Client: The target is a bacterial Smr/MutS family protein, with this sequence: MITEPIAADDDALPDDALPLATELDLHHFLPRECADVVAEYVRAAQEAGMSVVRIIHGKGTGALRRTVHAVLERHPAVRAYRLADDRSGWGATLVELLPA

The starting nanobody, numbered sequentially along its chain, is: QVQLVESGGGLVQAGGSLRLSCAASGRIFSSTIIGWFRQAPGKEREFVAAILWSRGITYYADSVKGRFTISRDNAKNTVYLQMNSLKPEDTAVYYCAAFAIGINPDDVGDLAYWGQGTQVTVSS

Consultant: All structures and binding effects discussed here are computed predictions rather than measurements.

Client: Would the Ser54Leu/Ile57Phe variant be a stronger or a weaker candidate for binding the target?

Consultant: Stronger, the predictions suggest, so it becomes the reference, the design that new replacements build on and are compared with. In the binder's CDR2, Ser54 only grazes target Glu40, whereas Leu54 rests against Asp36 and Glu40. Phe57 keeps isoleucine's contacts with target Glu33 and Val37, trading Phe29 for Asp36. Larger nonpolar groups probably cover this helix better, since even acidic side chains offer carbon stems to pack against, though neither replacement can take sole credit. In CDR1, Ser31 gains packing on target Glu40, while Phe29 leaves target Asp16 and Ser30 loses its hydrogen bond to target Arg43.

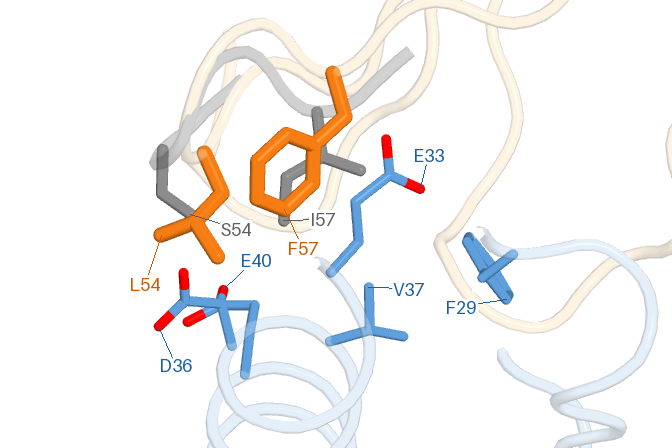
Ser54Leu/Ile57Phe near target Phe29, Glu33, Asp36, Val37 and Glu40, with old side chains gray, new ones orange and target residues blue. Here and below, any dashes link polar atoms that lie close in one sampled model; the text counts only contacts that most of the models share.

Client: Could Ser30Arg/Ile103Leu weaken the interaction?

Consultant: Yes, it likely does, and the reference stays. Binder Ser30 hydrogen-bonds to target Glu40; arginine instead packs there and forms a salt bridge. CDR3 position 103 merely brushes target Pro19 and Ala21 with either side chain, and binder Tyr113 loses a hydrogen bond to the target's Ala17 backbone. The salt bridge may not repay the cost of immobilising a long side chain, but the leucine could also be responsible.

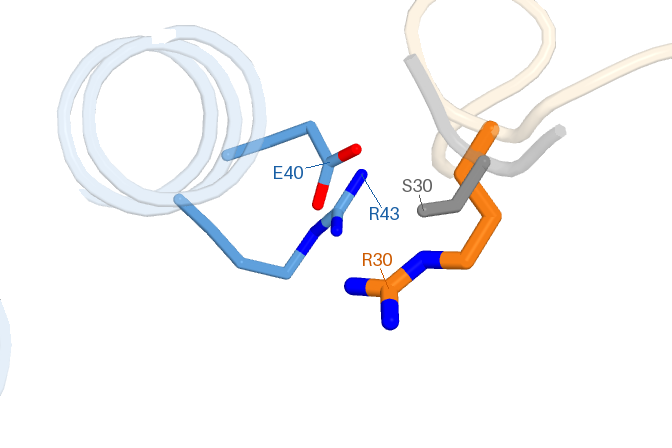
Ser30Arg beside target Glu40 and Arg43.

Client: Would Ser31Gly/Gly102Asp bind less well than the reference?

Consultant: Yes, far less well by prediction, so it is dropped. No reliable bound arrangement emerges. In the reference, binder Ser31 packs on target Glu40 and hydrogen-bonds to it through the backbone, while Gly102 in CDR3 skims target Ala21, Glu23 and Leu24. Glycine could loosen CDR1, and aspartate could crowd the target or repel its Glu23. This step cannot separate those explanations.

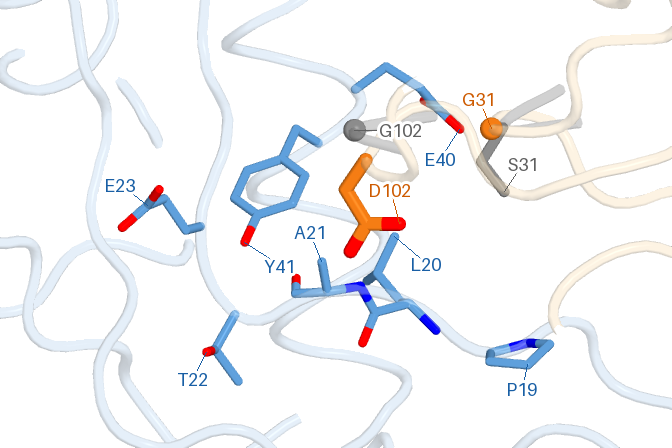
Ser31Gly/Gly102Asp laid onto the reference pose, near target Ala21, Glu23, Glu40 and Tyr41.

Client: Characterise the effect of Phe29Ser on binding.

Consultant: Favourable: predicted binding improves, and this becomes the reference. Neither side chain at this CDR1 position touches the target consistently, and binder Tyr113 loses its hydrogen bond to the target's Ala17 backbone, so the contacts do not explain the gain. Removing an idle aromatic ring might help the loop settle.

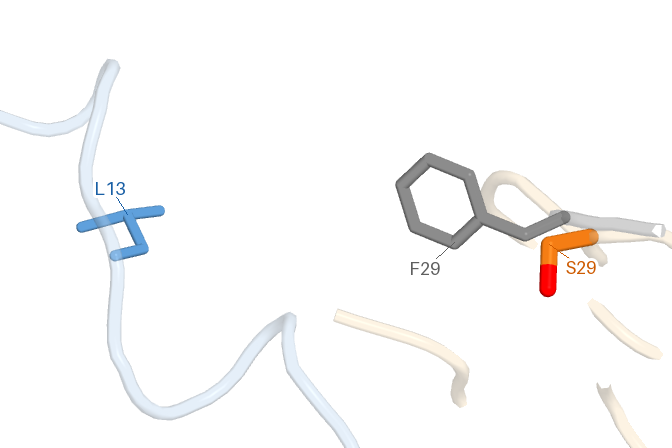
Binder Phe29Ser with target Leu13.

Client: Does Ser30Thr/Leu54Ile/Phe57Leu make the binder stick better?

Consultant: No, predicted binding is much worse, and we keep the reference. The variant finds no dependable pose. In the reference, binder Ser30 hydrogen-bonds to target Glu40, Leu54 covers Asp36 and Glu40, and Phe57 now spans Phe29, Glu33, Asp36 and Val37. The replacements look conservative, but threonine and isoleucine branch close to the backbone, and leucine lacks a flat ring. Shape may therefore matter as much as chemical class.

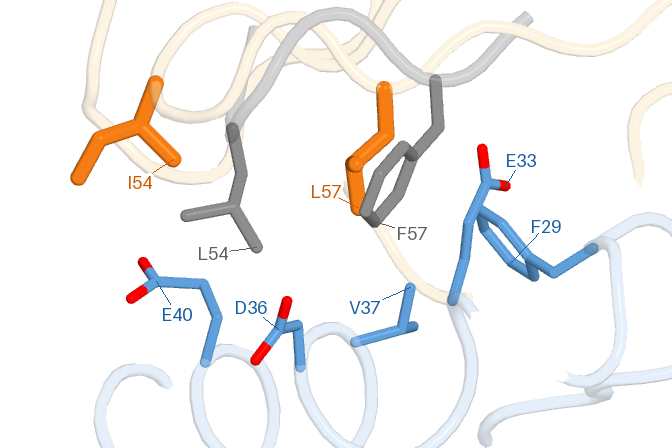
Leu54Ile/Phe57Leu beside target Phe29, Glu33, Asp36, Val37 and Glu40.

Client: Is Arg55Lys/Val108Pro a stronger or a weaker candidate?

Consultant: Neither; it is predicted to be equivalent and is not carried forward. In CDR2, lysine reproduces arginine's packing and salt bridge with target Asp36, suggesting that either positive side chain serves. Binder position 108 has no lasting target contact before or after. Binder Tyr59 gains packing and a hydrogen bond with target Glu33, while Ile101 loses its packing on target Glu40.

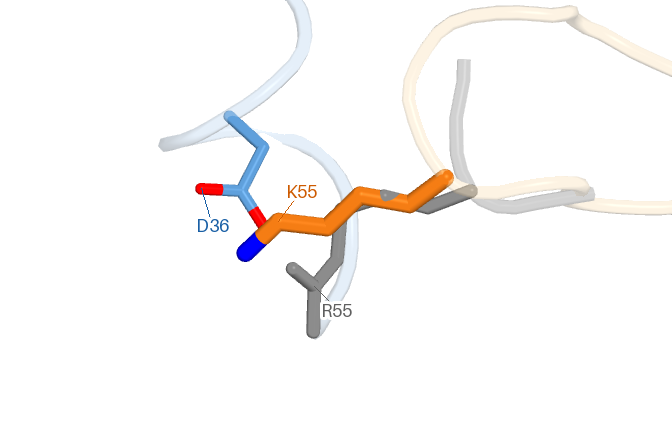
Arg55Lys beside target Asp36.

Client: Might Ile33Thr weaken the interaction?

Consultant: Unlikely; it should stay similar, and the reference is unchanged. Neither side chain at this CDR1 position engages the target steadily, which probably explains why a more polar one is tolerated. Binder Leu54 picks up contact with target Val37, without evident benefit.

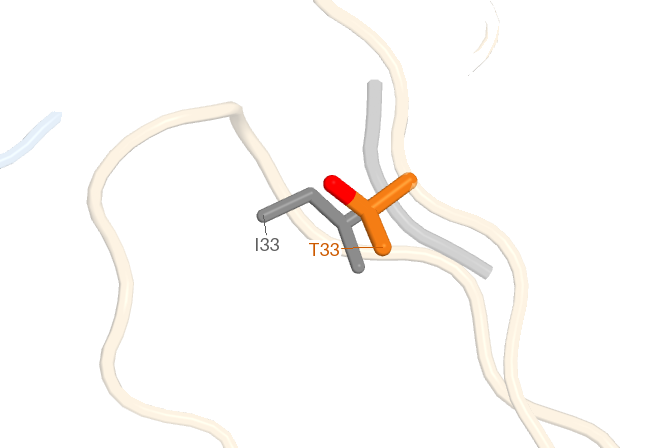
Binder Ile33Thr, with no target residue close enough to be drawn.

Client: Would Gly102Leu bind less well than the reference?

Consultant: Yes, it is expected to bind much less well, so glycine stays. Binder Gly102 lies lightly against target Ala21, Glu23 and Leu24, and with leucine no credible complex is found. Since the variant carrying aspartate here also loses its pose, I infer that there is little room for a side chain, or that CDR3 needs a bend that glycine adopts most easily.

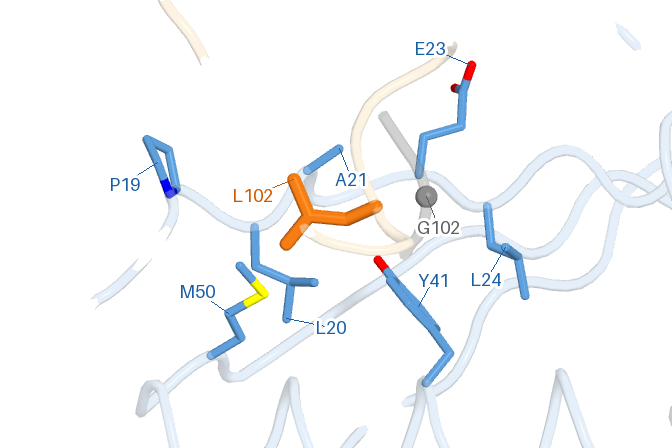
Gly102Leu laid onto the reference pose, near target Ala21, Glu23, Leu24 and Tyr41.

Client: How would you characterise Phe57Ile/Ala100Ser?

Consultant: Unfavourable: modelled binding suffers, and the pair is set aside. Binder Ile57 still touches target Phe29 and Glu33 but gives up the ring's contacts with Asp36 and Val37. In CDR3, Ser100 keeps alanine's packing on target Leu20 and adds a hydrogen bond to the Pro19 backbone, while binder Thr32 loses target Leu18. Reduced coverage of the helix is a plausible cause, although the serine may contribute.

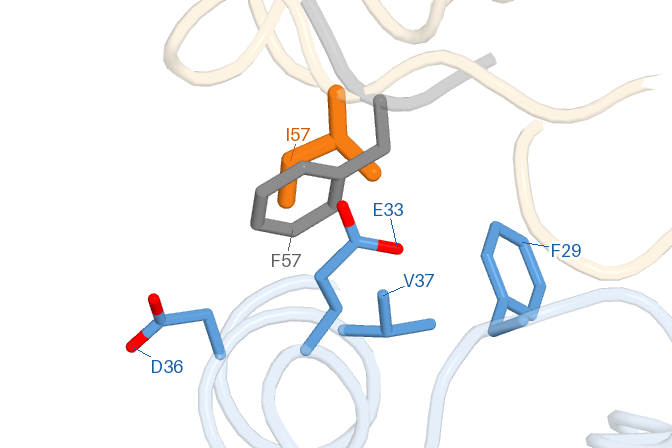
Phe57Ile beside target Phe29, Glu33, Asp36 and Val37.

Client: Does Ser31Gly by itself make the binder stick better?

Consultant: No, it makes predicted binding far worse, so serine stays. The model no longer places the binder with any certainty, showing that this replacement is damaging even without Gly102Asp. Glycine could in principle keep the backbone hydrogen bond to target Glu40. More likely, then, the serine matters for its packing on Glu40 or for holding the backbone in position.

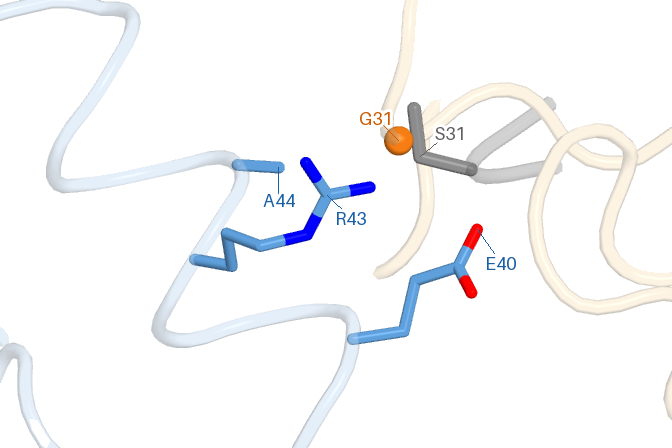
Ser31Gly near target Glu40, Arg43 and Ala44.

Client: Would Leu54Gln/Phe57Leu/Pro105Ile be a stronger or a weaker candidate?

Consultant: Much weaker, it seems, and the reference stands. No trustworthy pose remains from which to read new contacts. Glutamine adds polarity where binder Leu54 covers target Asp36 and Glu40, leucine removes the broad ring at 57, and isoleucine replaces the rigid CDR3 proline resting on target His28. Both variants with Leu57 lose their pose, which casts suspicion on it, but each carries other replacements.

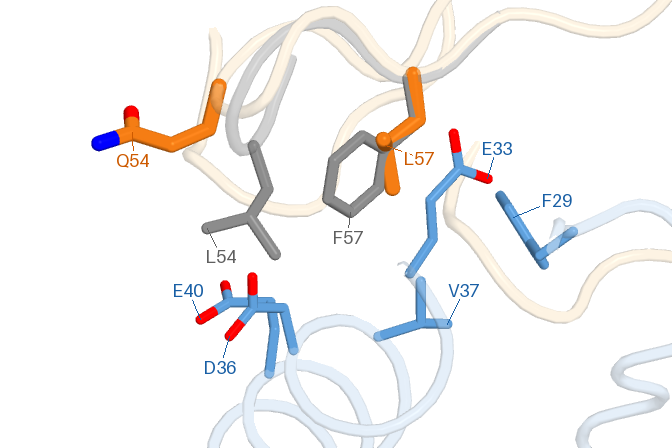
Leu54Gln/Phe57Leu laid onto the reference pose, near target Phe29, Glu33, Asp36, Val37 and Glu40.

Client: Could Tyr59Phe/Phe99His/Ile103Val weaken the interaction?

Consultant: Yes, it likely weakens it greatly, so none is kept. Binder Tyr59 in CDR2 lies against target His28 and Phe29; without the hydroxyl, only the Phe29 contact remains. In CDR3, the shorter Val103 hardly reaches target Ala21, on which Ile103 packs, and position 99 only grazes target Leu18 either way. The binder also shifts on the target, perhaps because two supports are trimmed together.

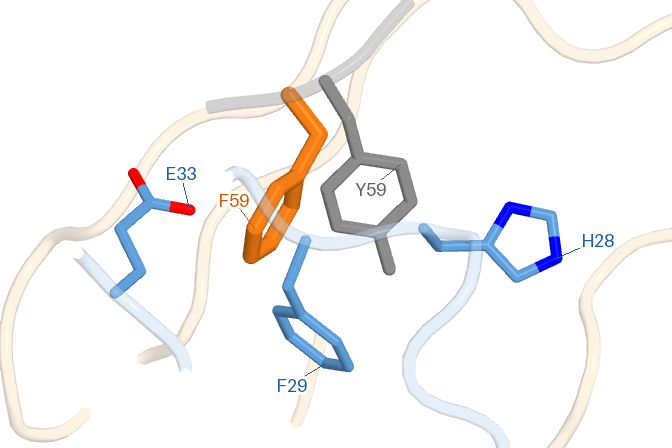
Tyr59Phe near target His28, Phe29 and Glu33.

Client: Would Ala98Ser bind less well than the reference?

Consultant: Yes, far less well according to the predictions, and alanine is retained. Both side chains, at the base of CDR3, make only glancing contact with target Leu18, so the contacts do not account for the loss. A hydroxyl here might disturb how the loop sits against the rest of the nanobody.

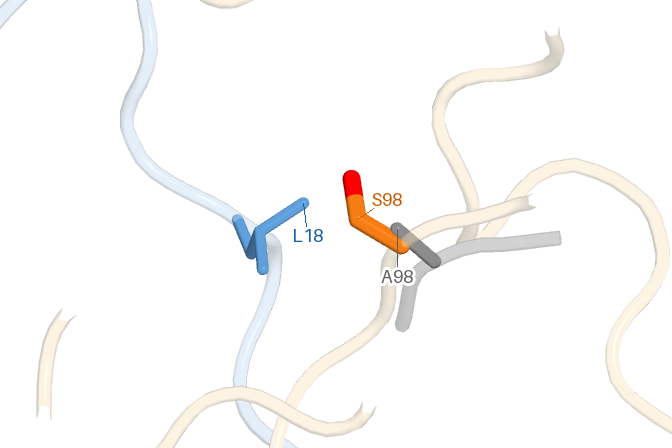
Ala98Ser near target Leu18.

Client: Characterise the effect of Ser30Gly/Phe57Glu.

Consultant: Strongly unfavourable: computed binding falls sharply, and the reference stays. Binder Gly30 lacks serine's hydrogen bond to target Glu40 and only skims that residue. Glu57 keeps contact with target Glu33, loses the ring's packing on Phe29, Asp36 and Val37, and puts negative charge near Asp36. Repulsion from this acidic helix probably adds to the lost packing and hydrogen bond.

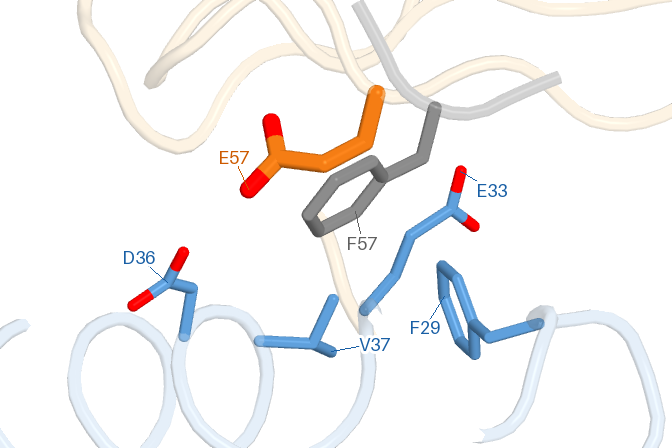
Phe57Glu beside target Phe29, Glu33, Asp36 and Val37.

Client: Does Tyr59Gly/Leu111Ile/Tyr113Leu make the binder stick better?

Consultant: No, it is predicted to bind worse and is not adopted. Binder Gly59 gives up tyrosine's contacts with target His28 and Phe29. In CDR3, Ile111 loses leucine's hold on target Pro19, and Leu113 scarcely meets target Leu18, against which tyrosine packs. These loop surfaces seem to need side chains with enough reach, though the individual costs are unknown.

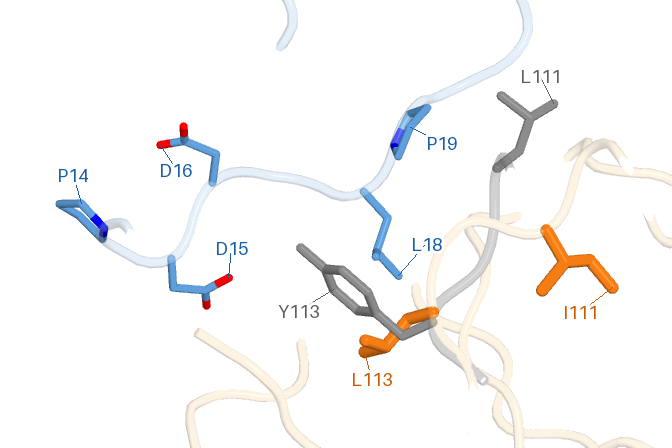
Leu111Ile/Tyr113Leu near target Asp16, Leu18 and Pro19.

Client: Would Arg55Lys/Asp107Lys/Tyr113Trp be a stronger or a weaker candidate?

Consultant: Stronger, by prediction, and it becomes the reference. Binder Trp113 keeps tyrosine's packing on target Leu18 and extends to Asp16, although binder Thr32 loses Leu18. Lys55 preserves the packing and salt bridge with target Asp36. Position 107 makes no steady contact either way, but exchanging negative for positive charge could suit this acidic target from a distance. The larger ring and the charge reversal are both plausible contributors, and neither is isolated.

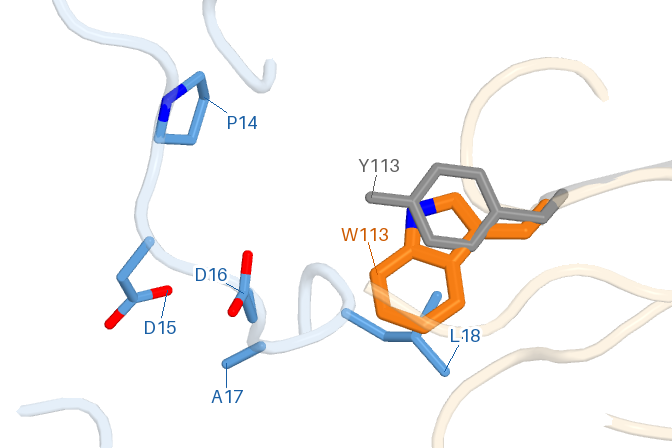
Tyr113Trp near target Asp16, Ala17 and Leu18.

Client: Which design is best overall, and what does this target want from a binder?

Consultant: The best carries Phe29Ser/Ser54Leu/Arg55Lys/Ile57Phe/Asp107Lys/Tyr113Trp. It is predicted to bind far better than the starting design, with a confidently modelled interface. Its sequence is: QVQLVESGGGLVQAGGSLRLSCAASGRISSSTIIGWFRQAPGKEREFVAAILWLKGFTYYADSVKGRFTISRDNAKNTVYLQMNSLKPEDTAVYYCAAFAIGINPDKVGDLAWWGQGTQVTVSS

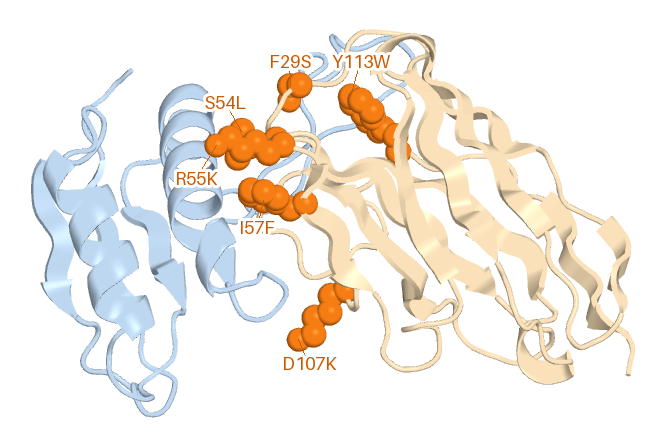
The whole final complex, with the target pale blue, the binder pale orange and side chains that differ from the start as orange spheres.

Consultant: Along the target's helix from Glu33 to Tyr41, the predictions favor broad nonpolar coverage with a few polar anchors. Binder Leu54 and Phe57 supply coverage, alongside Ile101, which lies on target Val37, Glu40 and Tyr41 and is never varied here. Serines at binder positions 30 and 31 hold target Glu40, and lysine or arginine at 55 pairs with target Asp36.

On the target's loops, they favor rings and nonpolar side chains that reach their partners: binder Tyr59 on target His28 and Phe29, Pro105 on His28, Ala100 on Leu20, Ile103 on Ala21, Leu111 on Pro19, and Trp113 on Asp16 and Leu18. Most of these preferences rest on combined replacements, so they are provisional.

The clearest predicted gain from a single replacement is serine in place of binder Phe29. The clearest things to avoid in the binder are glycine at 31, bulk at Gly102 and serine at Ala98. With less certainty, the predictions also discourage smaller or acidic side chains at 57, and trading established packing for an extra polar contact.